Interviewer: A tyrosine, with its broad ring and polar tip, sits between an arginine and the rest of a helix on our target, a nuclease from Legionella geestiana. A minibinder is to be fitted to this protein.

The target sequence is: MTAPVYWVYILECENDSLYTGYTTNLLRRFEEHKRGIRCRYTRSFKPRAIAGAWYTEDRGQALSMERFLKSLGKAQKLAFITAPERLVEHFAHRGPVLIWEERDRQEVENGTQGMAGE

The starting binder sequence is: DEDEDEEEFDLSDLPFEEYEEMPGEAGMAFRIAFKVLRSGTRSAPVRRLYRLYRDDDEAEMFDYFFDNLPDLVDPRVLELLTPEERAFIARQ

In silico complex, binder last:
Amino acid sequence: MTAPVYWVYILECENDSLYTGYTTNLLRRFEEHKRGIRCRYTRSFKPRAIAGAWYTEDRGQALSMERFLKSLGKAQKLAFITAPERLVEHFAHRGPVLIWEERDRQEVENGTQGMAGE
Amino acid sequence: DEDEDEEEFDLSDLPFEEYEEMPGEAGMAFRIAFKVLRSGTRSAPVRRLYRLYRDDDEAEMFDYFFDNLPDLVDPRVLELLTPEERAFIARQ
Repeated sequence: MTAPVYWVYILECENDSLYTGYTTNLLRRFEEHKRGIRCRYTRSFKPRAIAGAWYTEDRGQALSMERFLKSLGKAQKLAFITAPERLVEHFAHRGPVLIWEERDRQEVENGTQGMAGE
Repeated sequence: DEDEDEEEFDLSDLPFEEYEEMPGEAGMAFRIAFKVLRSGTRSAPVRRLYRLYRDDDEAEMFDYFFDNLPDLVDPRVLELLTPEERAFIARQ
């Protein structure tokens, strides 16, 4: 019934580095990272949090977003974490991109919320 | 980016203290990667490794190092490694 979605995400790791990844199931993949499964980097530097995540029904768009984020230095990645709608705007020409948000768990974050998930 | 020019490496701020005490493959990998950068070689793989270091992208640098070991750790670089570092490379 529903089309598959493809996730691009940035993890904040325990050494303050940022890890960029791609997956078809964000929360399952995050659990794998916490256990050091299928990623040498997060086996050595456990993730503290999902710092940002985006999703789309277009696999090619998701892969382009991952490649783009991986081409950025840490400061630029942090800028997209702070203002995730900017990544949406950067890729909107290729179809809809939605922002994952951890609704009402912690502090309220008042960035652009128009694309927040359920 | 472009891979053709002779960009000079700025290695004055290599973060040795951050990785000196790190055990396991992460500590070994970053220490070896820094030796690759200081080796004087300027192949395309080494130049890409430098750009990842310059941009403070530790995760991509780490992954790139393991994915490109044969191109990064050539015989000239091997001469700069300790026996423990050579054994580490051999196990990969």

What kind of evidence do we have?

Designer: All structures and binding effects here are computed predictions, not laboratory measurements. Each design is compared with the template, the best binder so far. Initially that is the starting sequence, which the prediction cannot place reliably on the target.

Interviewer: What does p.Ala59Glu do, in the binder's fourth helix?

Designer: Predicted affinity decreases. A methyl group becomes a longer, charged side chain, but the binder's position is uncertain with either, so contacts offer no explanation.

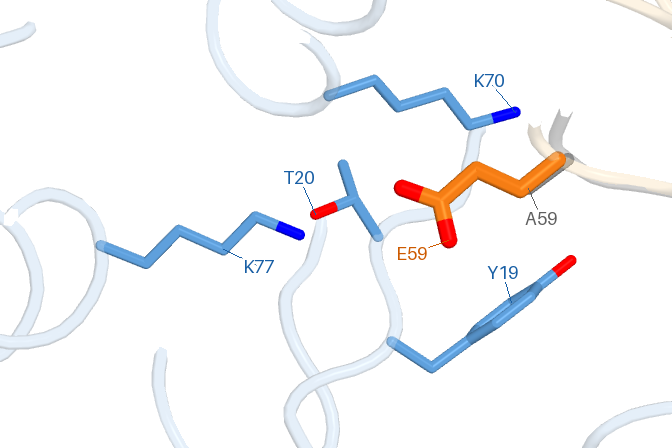
The p.Ala59Glu edit near target Tyr19, Thr20, Lys70 and Lys77, with the old binder laid onto the new pose, the old side chain gray, the new one orange and target residues blue. Dashes in these pictures mark polar contacts in a single prediction; the description keeps to bonds found in a majority of the models.

Interviewer: And p.Gln92Asp, at the end of the binder's chain?

Designer: It is computed to be unfavorable. Neither the neutral amide nor the shorter acid gives a trustworthy pose, so the cause is unclear. The starting sequence remains the template.

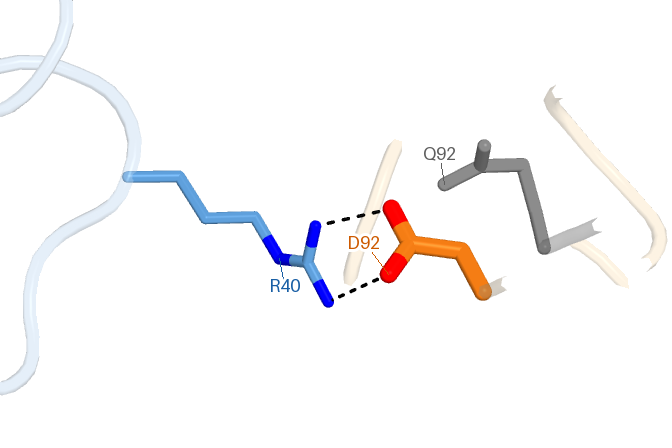
The p.Gln92Asp edit with target Arg40.

Interviewer: What about p.Glu58Leu, in the fourth helix?

Designer: Predicted affinity increases, and this becomes the template. With glutamate the binder has no dependable placement, whereas leucine settles against the target's Ser17, on a strand. A nonpolar side chain probably covers that surface more easily than a carboxylate, which is costly to strip of water.

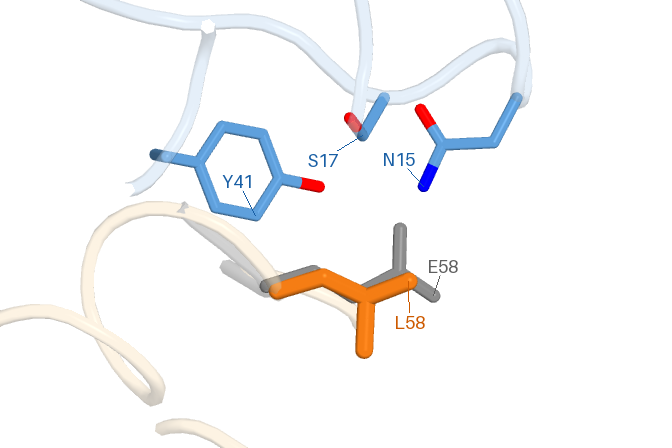
The p.Glu58Leu edit with target Asn15, Ser17 and Tyr41.

Interviewer: How does p.Leu58Phe compare?

Designer: For that edit, predicted affinity decreases. Phenylalanine gives up leucine's contact with the target's Ser17 and only grazes its Tyr41. Both side chains are hydrophobic, so shape seems to matter: the branched one may fit where a rigid ring cannot. Leucine stays.

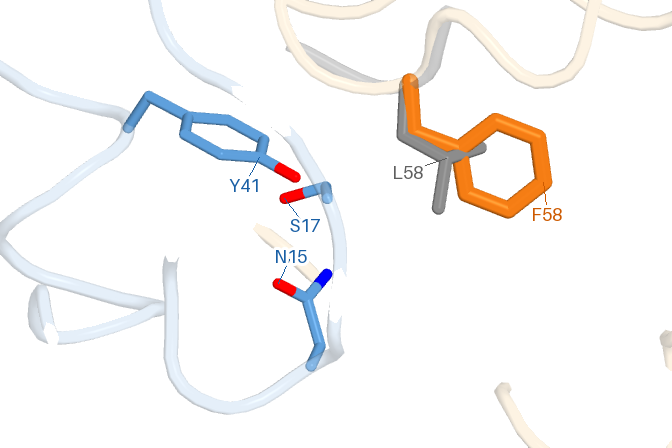
The p.Leu58Phe edit with target Asn15, Ser17 and Tyr41.

Interviewer: In the binder's second helix, what comes of p.Phe30Gln?

Designer: It is computed to be strongly unfavorable. The binder's Phe30 rests against Phe45 in a target loop, and with glutamine the pose becomes unreliable. A polar amide is likely a poor substitute for the broad nonpolar contact between aromatic rings.

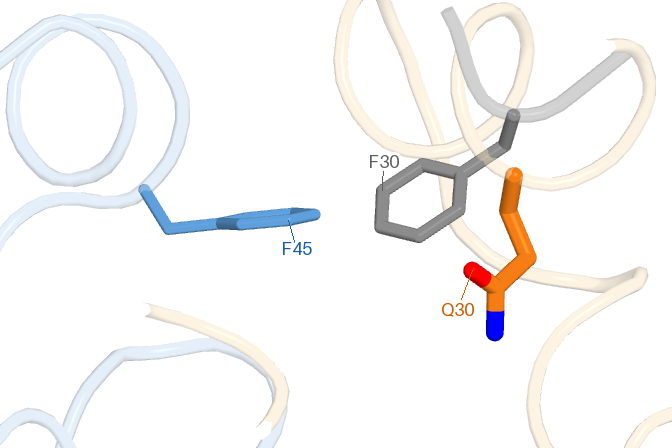
The p.Phe30Gln edit with target Phe45.

Interviewer: And p.Leu52Phe, in the third helix?

Designer: This one is computed to be favorable, and the template takes it on. Leucine has no consistent contact with the target, and phenylalanine just brushes the target's Lys70. So light a touch hardly explains the gain. The ring might support the binder's own fold, but that is conjecture.

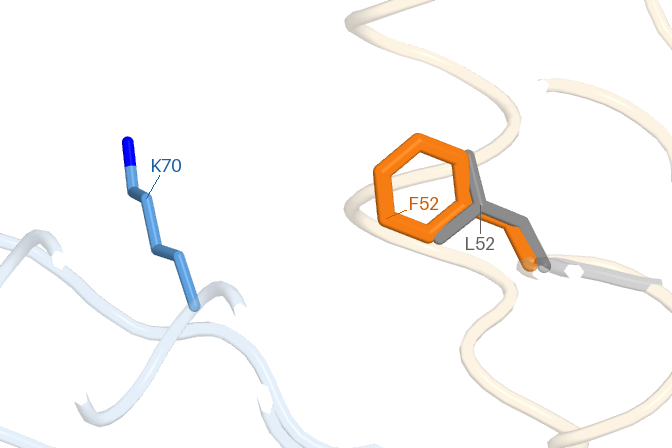
The p.Leu52Phe edit with target Lys70.

Interviewer: What does p.Phe30Gln do in this updated template?

Designer: Predicted affinity again decreases sharply. Here the binder's Phe30 lies against both Tyr41 and Phe45 of the target, and glutamine once more leaves the placement uncertain. The same result in both backgrounds suggests that this aromatic patch needs a nonpolar partner.

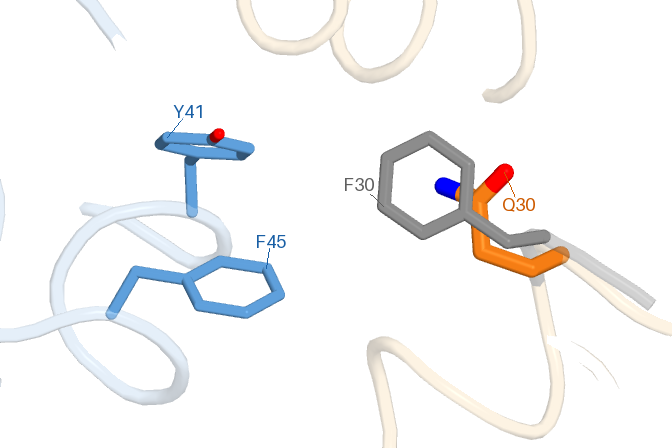
The p.Phe30Gln edit with target Tyr41 and Phe45.

Interviewer: What happens with p.Ala59Arg?

Designer: A large decrease in predicted affinity. The binder's Ala59 nestles against the target's Tyr19 and Tyr41, while arginine yields no reliable pose. Glutamate was also unfavorable here, so the sign of the charge is unlikely to be the issue. I infer that the space suits something small and uncharged.

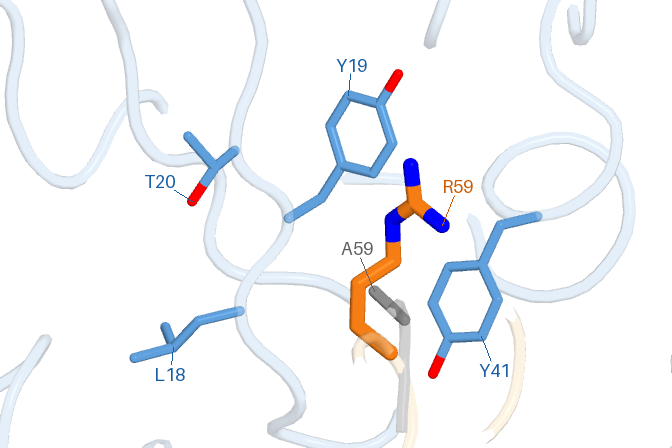
The p.Ala59Arg edit with target Leu18, Tyr19, Thr20 and Tyr41.

Interviewer: How about p.Asp57Trp, in the loop before the fourth helix?

Designer: The edit is computed to be highly unfavorable. Aspartate forms a salt bridge with the target's Lys77, and with tryptophan the binder has no convincing position. The bulky indole probably crowds a spot suited to a compact polar group.

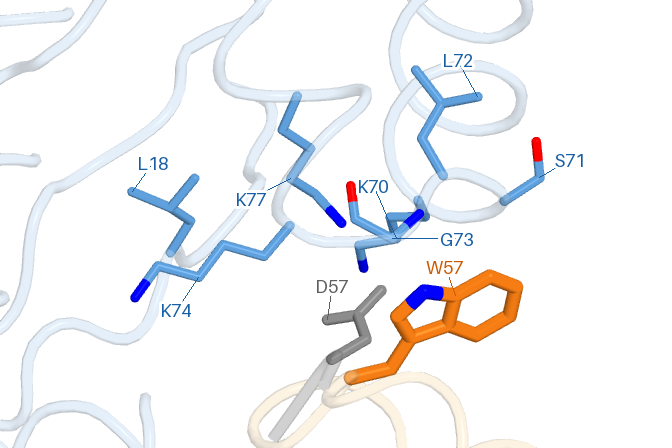
The p.Asp57Trp edit with target Leu18, Lys70, Ser71, Leu72, Gly73, Lys74 and Lys77.

Interviewer: Back in the fourth helix, what of p.Phe62Leu?

Designer: Predicted affinity decreases greatly. The binder's Phe62 leans on the target's Arg40 and Tyr41, and leucine leaves the pose in doubt. A flat aromatic face can pair well with both arginine and tyrosine, which leucine may be unable to imitate. Phenylalanine stays.

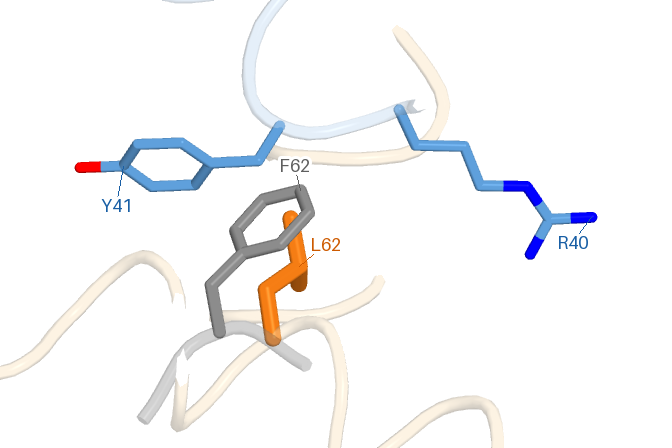
The p.Phe62Leu edit with target Arg40 and Tyr41.

Interviewer: And p.Asp57Asn?

Designer: Predicted affinity increases, making this the template. The salt bridge to the target's Lys77 becomes a hydrogen bond, and asparagine also hydrogen-bonds to the backbone of the target's Lys70 and Leu72. An amide can donate hydrogen bonds to backbone carbonyls, as a charged aspartate cannot. That plausibly outweighs the lost charge pairing, with almost no change in size.

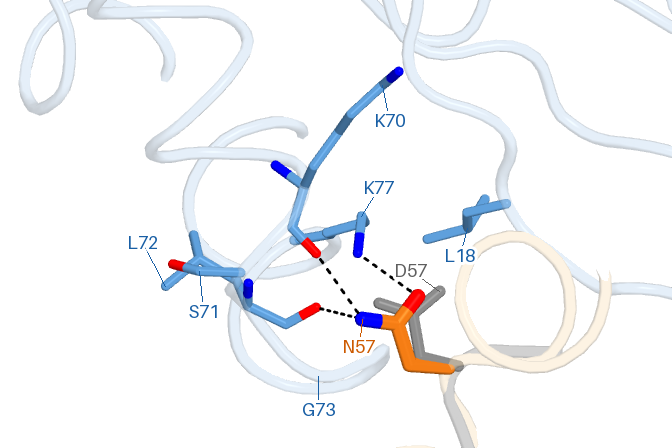
The p.Asp57Asn edit with target Leu18, Lys70, Ser71, Leu72, Gly73 and Lys77.

Interviewer: Where does p.Asn57His take us?

Designer: To a steep decrease in predicted affinity. Histidine hydrogen-bonds to the backbone of the target's Leu72 and Gly73 and presses against both, but loses the bonds to its Lys70 and Lys77. Elsewhere, the binder's Leu58 gains contact with target Tyr41, and the binder's Glu60 forms a salt bridge with target Lys77. Those additions evidently do not compensate. As with tryptophan, a ring may be too large for the geometry that asparagine achieves.

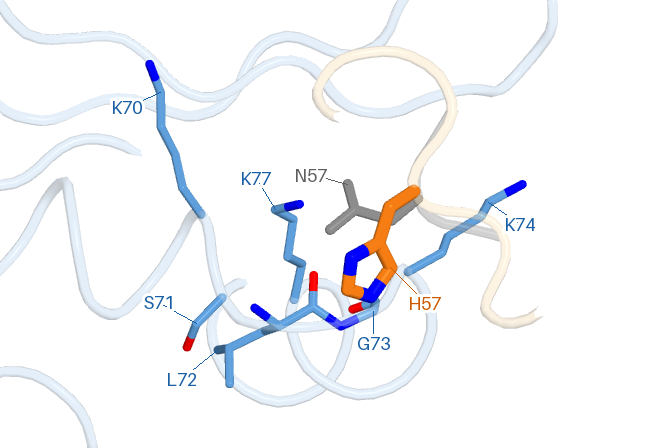
The p.Asn57His edit with target Lys70, Ser71, Leu72, Gly73, Lys74 and Lys77.

Interviewer: What is the effect of p.Arg38Tyr, in the second helix?

Designer: It is computed to be unfavorable, so arginine stays. Neither side chain keeps in touch with the target, and the interface contacts do not account for the result.

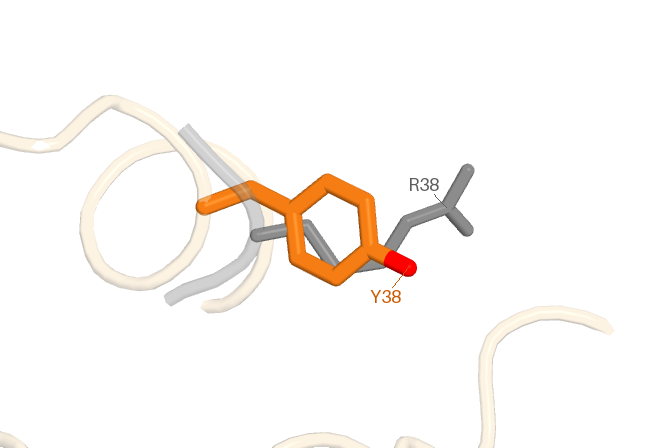
The p.Arg38Tyr edit, with no target residue close enough to be drawn.

Interviewer: And p.Leu14Met, in a binder loop?

Designer: Predicted affinity is essentially unchanged. One nonpolar side chain replaces another of similar size, and neither makes lasting contact with the target. The template keeps leucine.

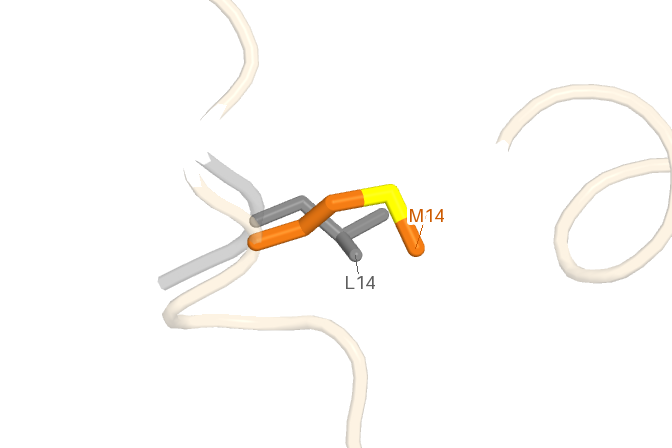
The p.Leu14Met edit, with no target residue close enough to be drawn.

Interviewer: How does p.Phe62Leu fare with the binder's Asn57 in place?

Designer: It is still computed to be very unfavorable. This time leucine does reach the target's Arg40 and Tyr41, as phenylalanine does, but the binder's Leu58 loses its contact with target Ser17. Touching the same neighbors is apparently not enough. The ring may both fit them better and help seat the helix.

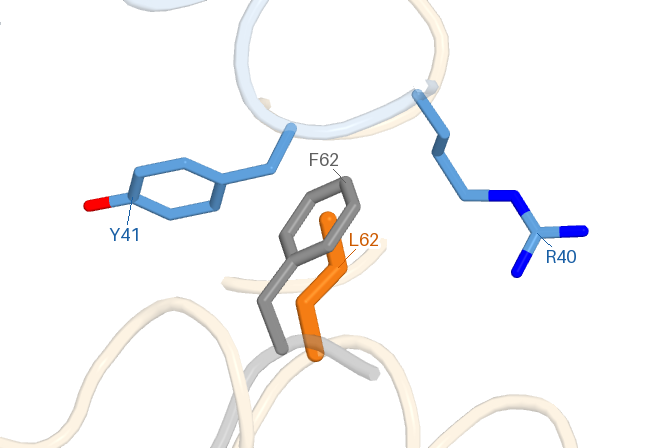
The p.Phe62Leu edit with target Arg40 and Tyr41.

Interviewer: What about p.Glu60Asn, in the same helix?

Designer: Predicted affinity decreases, and glutamate stays. Both side chains lie against the target's Lys70, and asparagine adds a hydrogen bond to its backbone. However, the binder's Asn57 loses its bond to target Lys77. The edit may disturb that neighboring arrangement, and it also removes a negative charge beside the target's lysines.

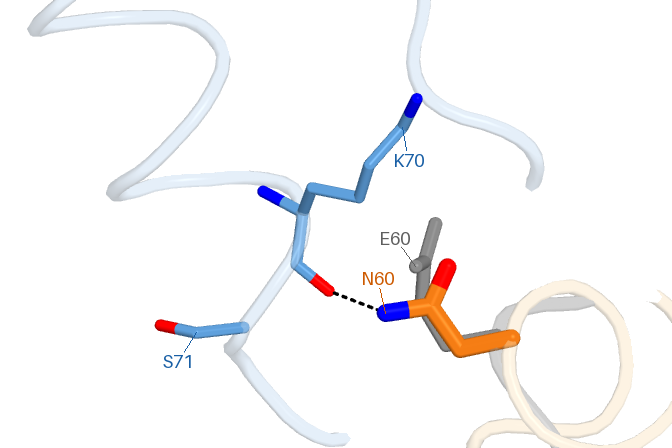
The p.Glu60Asn edit with target Lys70 and Ser71.

Interviewer: Which design is best overall?

Designer: The one combining p.Glu58Leu, p.Leu52Phe and p.Asp57Asn. Its predicted affinity is far higher than that of the start, and its interface is modelled with confidence.

Its sequence is: DEDEDEEEFDLSDLPFEEYEEMPGEAGMAFRIAFKVLRSGTRSAPVRRLYRFYRDDNLAEMFDYFFDNLPDLVDPRVLELLTPEERAFIARQ

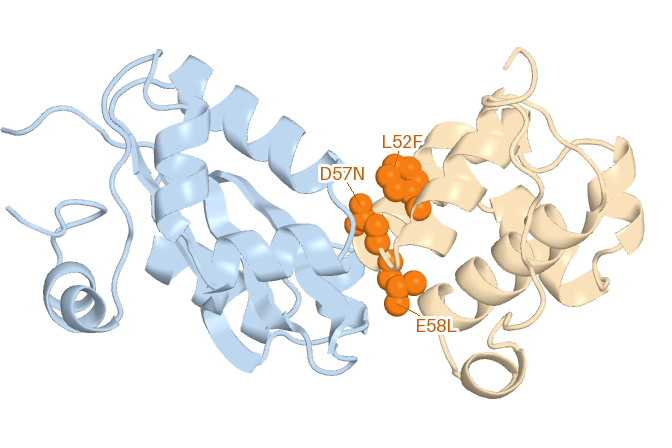
The whole final complex, with the target pale blue, the binder pale orange and the side chains that differ from the start as orange spheres.

Interviewer: So what does this target want from a binder?

Designer: The predictions favor nonpolar side chains of the right shape around the target's aromatic residues. On the binder, that means Phe30 against target Phe45, Phe62 against target Arg40 and Tyr41, a small Ala59 beside target Tyr19 and Tyr41, and a branched Leu58 on target Ser17. They also favor Phe52, for reasons that remain unclear.

At the target's lysine-rich stretch, they favor a compact amide at binder position 57, bonding to the backbone of Lys70 and Leu72 and to Lys77, with the binder's Glu60 alongside Lys70.

Other modelled contacts are untested in this pose. The binder's Met22 and Ala26 meet target Phe45, its Glu25 forms salt bridges with target Arg40 and Arg43, its Phe66 and Gln92 engage target Arg40, and its Asp55 and Asp56 meet target Lys74.

On the binder, the predictions argue against rings at 57, glutamate or phenylalanine at 58, long charged side chains at 59, asparagine at 60, and giving up the aromatic rings at 30 and 62.